Client: My target is the endolytic peptidoglycan transglycosylase RlpA from Neisseria meningitidis serogroup A, possibly just one domain of it.

Target sequence: DAVVRAEKLHASANRSYKVAGKRYTPKNQVAEFTQTGNASWYGGRFHGRKTSGGERYDMNAFTAAHKTLPIPSYVRVTNTKNGKSVIVRVNDRGPFHGNRIIDVSKAAAQKLGFVNQGTAHVKIEQIVPGQSAPVAENKDIFIDLKSFGTEHEAQAYLNQAAQNLASSASNPNLSVEKRRYEYVVKMGPFASQERAAEAEAQARGMVRAVLTAG

Starting minibinder, 71 residues: SKEEKLKKLEEMMKFLSELLSDMITFNPEAFNPDVEYEDKSPKEKIILAVSKSFLKIYNEAKEAYEELKAQ

This is the structural model for those sequences.
Amino acid sequence: DAVVRAEKLHASANRSYKVAGKRYTPKNQVAEFTQTGNASWYGGRFHGRKTSGGERYDMNAFTAAHKTLPIPSYVRVTNTKNGKSVIVRVNDRGPFHGNRIIDVSKAAAQKLGFVNQGTAHVKIEQIVPGQSAPVAENKDIFIDLKSFGTEHEAQAYLNQAAQNLASSASNPNLSVEKRRYEYVVKMGPFASQERAAEAEAQARGMVRAVLTAG
Amino acid sequence: SKEEKLKKLEEMMKFLSELLSDMITFNPEAFNPDVEYEDKSPKEKIILAVSKSFLKIYNEAKEAYEELKAQ
Repeated sequence: DAVVRAEKLHASANRSYKVAGKRYTPKNQVAEFTQTGNASWYGGRFHGRKTSGGERYDMNAFTAAHKTLPIPSYVRVTNTKNGKSVIVRVNDRGPFHGNRIIDVSKAAAQKLGFVNQGTAHVKIEQIVPGQSAPVAENKDIFIDLKSFGTEHEAQAYLNQAAQNLASSASNPNLSVEKRRYEYVVKMGPFASQERAAEAEAQARGMVRAVLTAG
Repeated sequence: SKEEKLKKLEEMMKFLSELLSDMITFNPEAFNPDVEYEDKSPKEKIILAVSKSFLKIYNEAKEAYEELKAQ
């Protein structure tokens, strides 16, 4: 998720403007707002280009373009088909073609689960700073398991752990992260304690499978 | 076979014991008894929940092992 902050509105990005003969009048304050419609995402070829707010597009950050929401501001985007959500920072104008209501960064589309489909039907909700966030806005959490001096050793440990834990499922999401002088095997991401309970259920299934085998 | 089931239960117990030990070693603040649970970070709380779940499964495997062996 993007980190929600109370920010001063950009001086020029919130003026009225025209595209293809149609006038758009951005909101002049952050206030409650909801909208439902189609979303898409920016391709990596736009990475590094300046946005309407003067920031550069970073495909790995959680950002979005909207025709009229204040810049900068924050919205919660929810994929209505799969229930996944993410908080993004609105820092650009658009989309202006088709009937899309918002374009999100690549990272946001990945978290929303639609990067391969290219589009998704979403609900967006303006976040007003200072309100309680009823949905956890924590970034994904990882648990470090063990570190190694070489990538080979870390990968071998990951493979062993995957074999012992993943009797039915692909993983409890094990990965190797390269750090300055070491490789760390970590488990995650965990968005909440609910994901931790999923790992427990998976492990419990392993005991039952052993008892019923043969 | 009974012997095959016992071996798999032993392997599971050994793996879980080593995993829990590794989790404590690499995440010591999550297990610091001087920090109240309510004061632990969200990451530390998740680490504790996951470790507790693995310990529960370890104990279930141990009980299953002992029951099967006694037959």

How does this design sit on the target?

Consultant: It has two helices joined by a loop, and no reliable predicted placement on the target. The structures and binding effects I describe all come from computation, not measurement.

Client: Would you expect F54E with N59D to help this binder engage the target?

Consultant: No, predicted engagement stays just as poor. Both mutations put acids on helix 2, one at the cost of an aromatic ring. The binder still finds no definite site, so the start remains the running best.

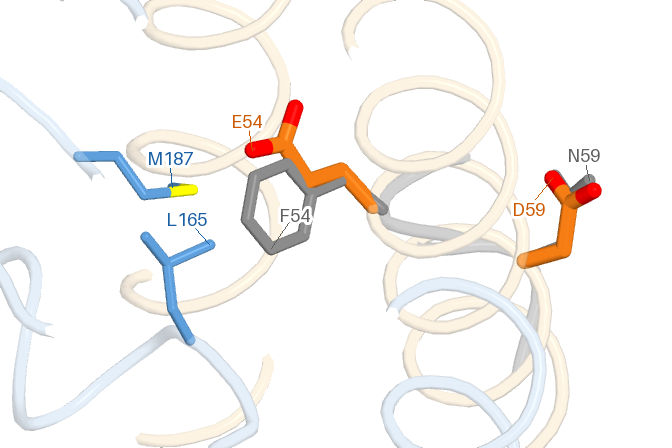
F54E and N59D are shown with target Leu165 and Met187, the old binder laid onto the new pose, with old side chains gray, new ones orange and target residues blue. Only one of the repeated predictions is pictured each time, with dashes for its possible hydrogen bonds; the text follows the consensus of the predictions, so the two can differ.

Client: Should I expect I46M to boost binding?

Consultant: No, expect no change. A branched hydrophobic side chain on helix 2 becomes a longer, flexible one, and the binder remains unplaced.

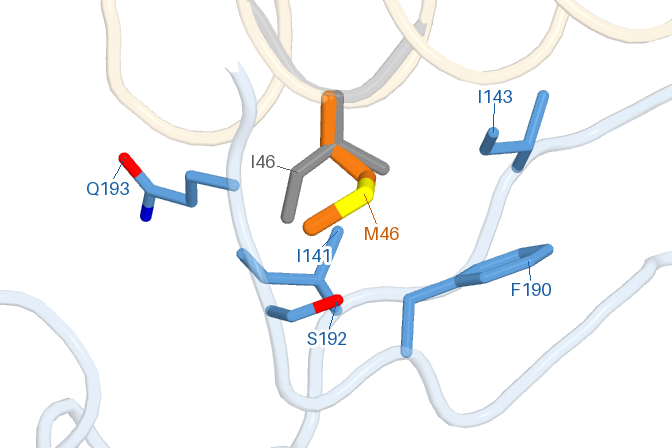
I46M is overlaid beside target Ile141, Ile143 and Phe190.

Client: I'm thinking about L9I with F15S. Is it worth it?

Consultant: Not for binding; no change is expected. Helix 1 exchanges a leucine for its isomer and a large ring for a small polar group, without settling on the target.

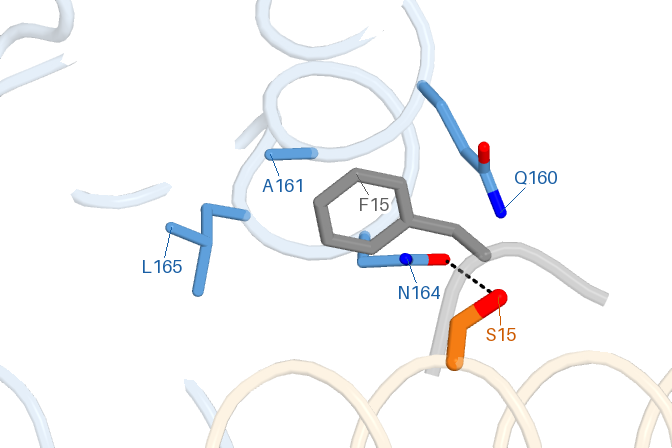
F15S is shown with target Ala161, Asn164 and Leu165.

Client: Say what D22L, F26S and K45H do to the interaction.

Consultant: Nothing notable; it is predicted to stay equally poor. Helix 1 loses an acid and an aromatic ring, and helix 2 loses a lysine. Neither version has dependable contacts to compare.

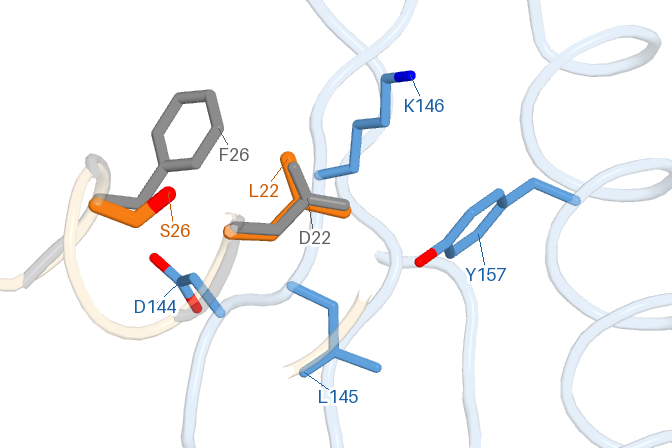
F26S and D22L are overlaid near target Asp144, Lys146 and Tyr157.

Client: Would you expect L9F, V50D and E60L to help engagement?

Consultant: No, it seems unaffected in the predictions. Helix 1 gains a ring, while helix 2 gains an acid at one position and loses one at another. No convincing binding mode emerges.

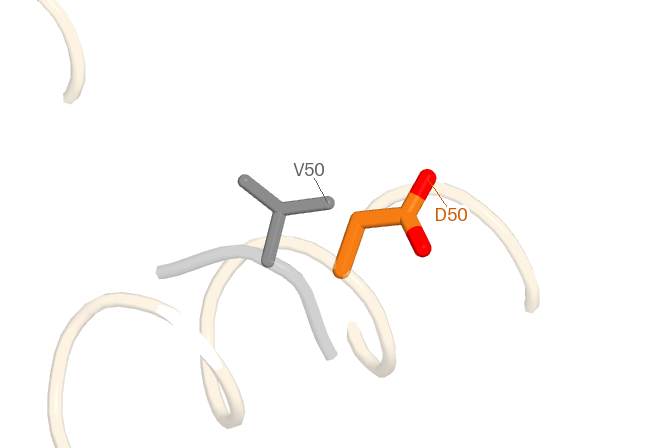
V50D is overlaid, with no target residue close enough to draw.

Client: Should I expect a boost from L19F, D22Y and E60D?

Consultant: No, expect binding as poor as before. Adding aromatic surface to helix 1 and shortening an acid on helix 2 leaves the placement unresolved.

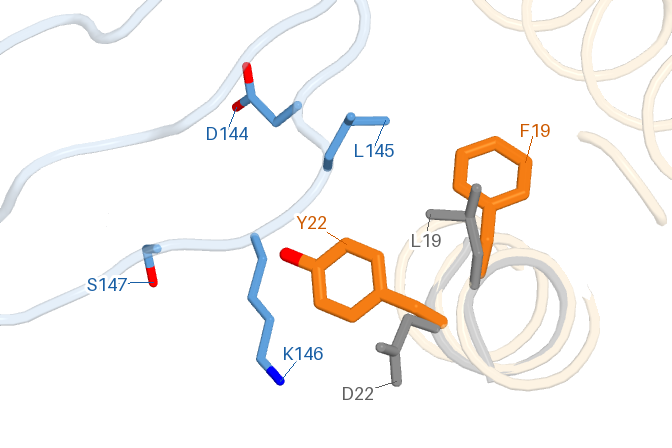
D22Y and L19F are overlaid beside target Asp144 through Ser147.

Client: Are K5F, M12W and K43R worth making?

Consultant: Not for binding, where no change is predicted. This mutant has bulky rings early in helix 1 and keeps the positive charge at position 43, but it docks no more clearly. The start is still the running best.

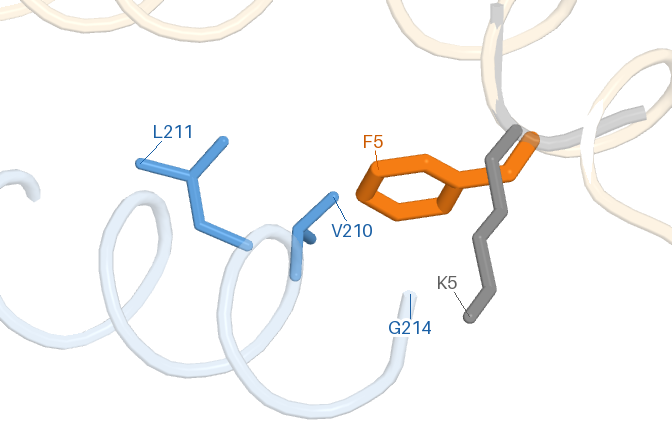
K5F is overlaid near target Val210, Leu211 and Gly214.

Client: Tell me what F26M with I46M does to the interaction.

Consultant: It tightens the predicted interaction, and this mutant becomes the running best. The binder now has a defined position. Its Met26 lies against target strand residues Asp144, Lys146 and Ser147, while its Met46 meets target Ile141, Phe190 and Ser192.

I46M alone makes no difference, so F26M matters here, though I can't say whether it would suffice alone. Flexible methionine may adapt to the strand better than a rigid phenyl ring.

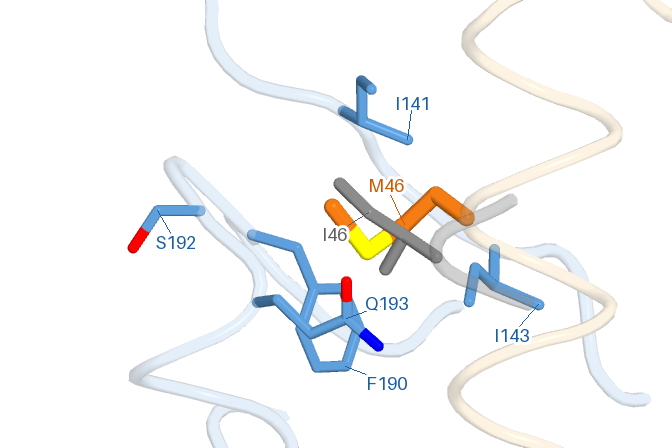
I46M is shown with target Ile141, Phe190 and Ser192.

Client: Would you expect M26H, M46I and I47T to help it engage?

Consultant: No, modelled engagement is about the same, so the running best stays. Binder His26 touches target Asp144 and Leu145, giving up Lys146 and Ser147. Binder Ile46 keeps the methionine's partners and adds target Ile143 and Gln193, and Thr47 still meets Ile143.

The binder also shifts and gains polar contacts, including a salt bridge from its Glu38 to target Lys111, which may offset any losses. In this combination, neither methionine appears indispensable.

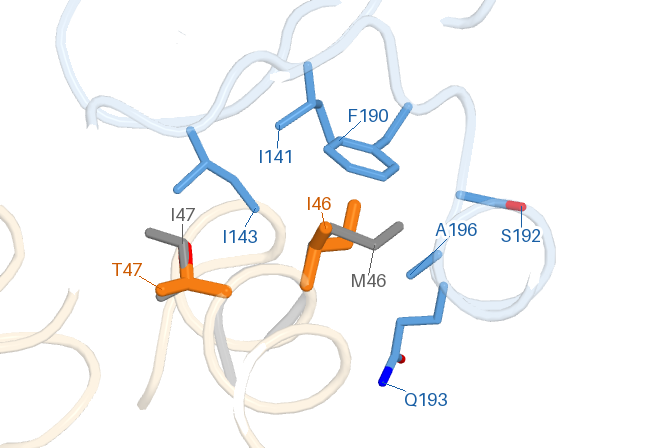
M46I and I47T are overlaid near target Ile141, Ile143, Phe190 and Gln193.

Client: Should I expect K5M, M23F and A49Q to boost binding?

Consultant: No, expect a decline, with the binder losing its defined position. In the running best, binder Lys5 hydrogen-bonds to the backbone of target Leu211, binder Met23 rests on target Leu145, and binder Ala49 has no consistent partner. Methionine cannot donate that hydrogen bond, and phenylalanine might crowd Leu145, but the effects can't be separated.

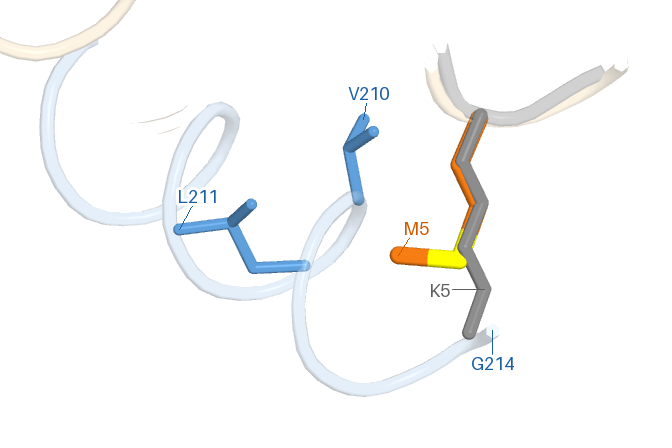
K5M is overlaid beside target Val210, Leu211 and Gly214.

Client: I'm considering D22N, E36P and F54Y. Are they worth it?

Consultant: Not for binding; little change is expected, and they aren't kept. Binder Asn22 still touches target Lys146 but loses the aspartate's salt bridge. Binder Tyr54 keeps target Met187 and adds Leu165, while Pro36 in the loop now grazes target Thr80. As the binder shifts, its Glu18 pairs with Lys146, possibly making up for the lost bridge.

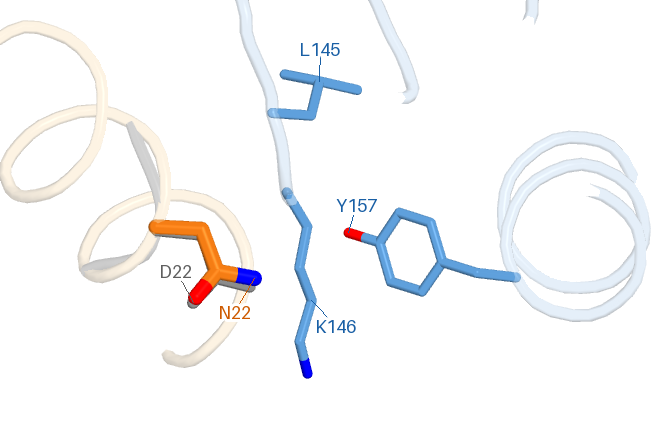
D22N is overlaid near target Leu145, Lys146 and Tyr157.

Client: Say what M12L, E44N and A61T do to the interaction.

Consultant: They are predicted to tighten it, and all three enter the running best. Binder Met12 lies against target Met206 and Val207, whereas Leu12 only brushes Asn164 and Val207. Binder position 61 skims Val207 either way, and position 44 has no lasting contact. The binder repositions, but these contacts don't explain the gain.

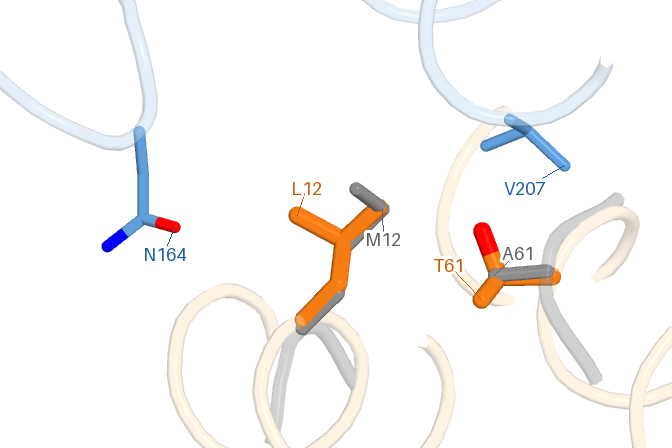
M12L and A61T are overlaid with target Asn164 and Val207.

Client: Would you expect F15S, M26N and K45S to help engagement?

Consultant: No, they should hinder it severely; no reliable placement is predicted any more. Binder Phe15 normally covers target Ala161, Asn164 and Leu165, and binder Met26 spans target Asp144 through Ser147. Binder Lys45 has no regular partner. Smaller polar residues at 15 and 26 plausibly strip away helix 1's packing, though no single mutation can be blamed.

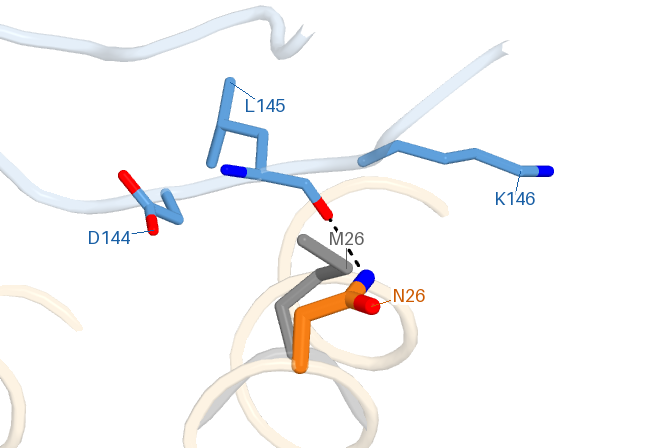
M26N is overlaid beside target Asp144, Leu145 and Lys146.

Client: Should I expect a boost from M26K, I47T and A49E?

Consultant: No, expect a probable decline. Binder Lys26 keeps the packing with target Asp144 and Leu145, loses that with Lys146, hydrogen-bonds to Ser147 and forms a salt bridge with Glu182. Binder Thr47 stays on target Ile143, and Glu49 just reaches target Gln193. New polar contacts need not pay off, since charged groups must shed water to make them.

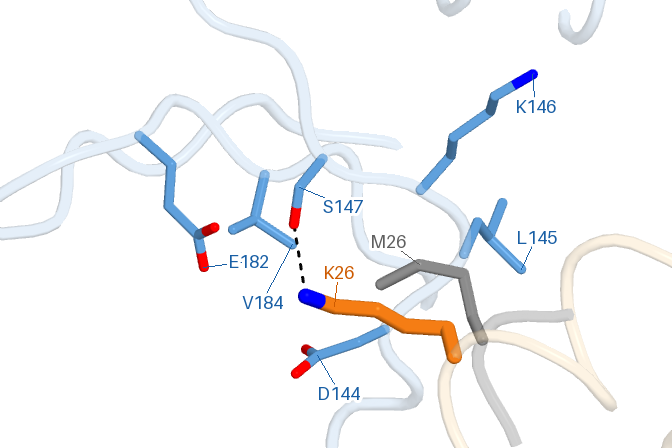
M26K is shown with target Asp144, Leu145, Ser147 and Glu182.

Client: What about A49E alone? Is that worth it?

Consultant: Probably not; binding is predicted to fall, with some doubt. Where alanine has no steady partner, binder Glu49 grazes target Ala196, and elsewhere binder Asp22 loses its hydrogen bond to target Tyr157. A long acid may fit this spot poorly. It could also account for the previous mutant's result, so M26K and I47T aren't necessarily harmful.

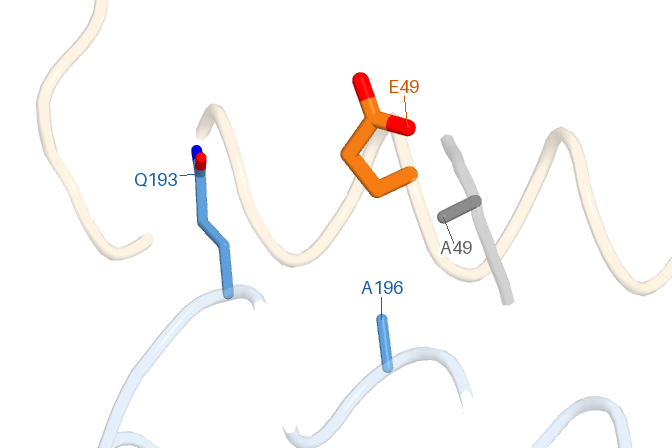
A49E is shown with target Gln193 and Ala196.

Client: Tell me what M26I, K40M and N44D do to the interaction.

Consultant: They loosen it in the predictions, so the running best stands. Binder Ile26 retains target Asp144, Lys146 and Ser147 but misses Leu145, while binder positions 40 and 44 still have no stable contact. Binder Asp22 loses its bond to target Tyr157, and binder Val50 leaves target Phe190, despite new contacts near the target's C-terminus. Branching at 26 may suit the strand less well, but the added net negative charge could also matter.

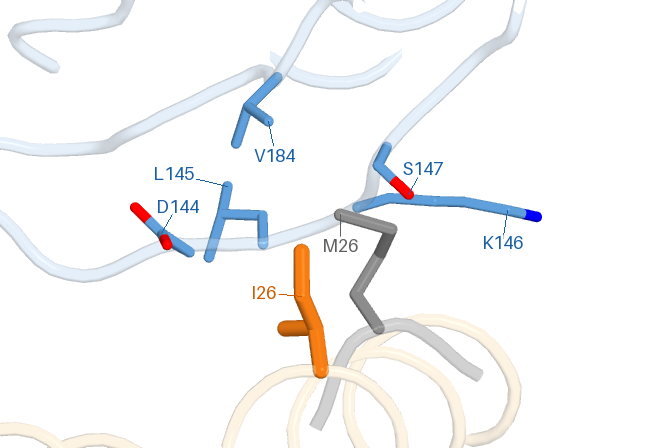
M26I is shown with target Asp144 through Ser147.

Client: Would you expect I47V to help this binder engage?

Consultant: Yes, it is predicted to help, and it joins the running best. Binder Val47 sits against target Ile143 as isoleucine does, with one carbon fewer. Elsewhere, binder Lys43 and Lys52 gain salt bridges to target Asp144 and Glu200 respectively, and binder Leu12 reaches target Leu211. The smaller side chain may let the helices seat more snugly.

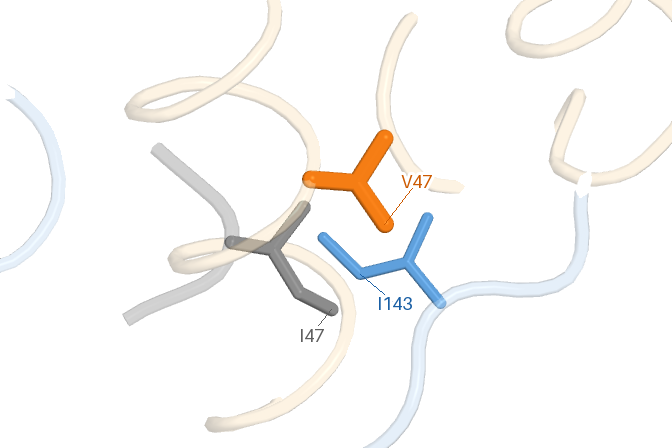
I47V is shown with target Ile143.

Client: Should I expect M26W, A49R and K52Y to boost binding?

Consultant: No, expect a steep decline, with no dependable docking left. The mutant replaces binder Met26 along the target strand, Ala49, which now rests on target Ala196, and Lys52, which pairs with target Glu200. Crowding at the first two and loss of the salt bridge are all plausible causes.

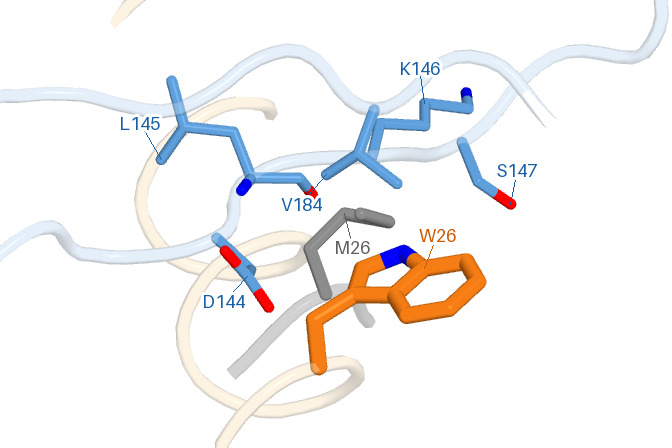
M26W is shown with target Asp144 through Ser147 and Val184.

Client: Which design is best overall?

Consultant: The one carrying M12L, F26M, E44N, I46M, I47V and A61T. Its predicted binding is far better than the start's, with moderate confidence in the interface.

Final sequence: SKEEKLKKLEELMKFLSELLSDMITMNPEAFNPDVEYEDKSPKNKMVLAVSKSFLKIYNETKEAYEELKAQ

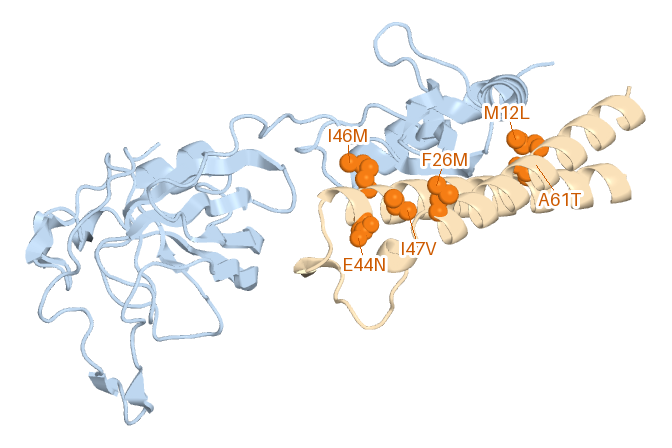
The whole final complex is shown with the target pale blue, the binder pale orange and side chains that differ from the start as orange spheres.

Client: So what does this target want from a binder?

Consultant: The predictions favor a hydrophobic face spread over both helices. On helix 1, Leu12 meets target Val207, Val210 and Leu211, Phe15 covers the patch around target Leu165, and Leu19 and Met23 share target Leu145. Flexible Met26 follows the target strand, although histidine is tolerated in one combination.

On helix 2, Met46, Val47 and Val50 cover the patch formed by target Ile141, Ile143 and Phe190, with valine preferred over isoleucine at 47. Small Ala49 fits against target Ala196, aromatic Phe54 reaches target Leu165 and Met187, and Ile57 and Thr61 continue along the target's last helix.

Complementary polar groups surround that face. Binder Asp22 pairs with target Lys146 and Tyr157, binder Lys43 and Lys52 pair with target Asp144 and Glu200, and binder Asn27 and Ser53 hydrogen-bond to the target backbone.

The predictions argue against large rings, asparagine or isoleucine at binder position 26, a small polar residue at 15, and long polar or charged side chains at 49. Most of those warnings come from combined mutations and remain inferences; the clearest single lesson is to keep position 47 compact.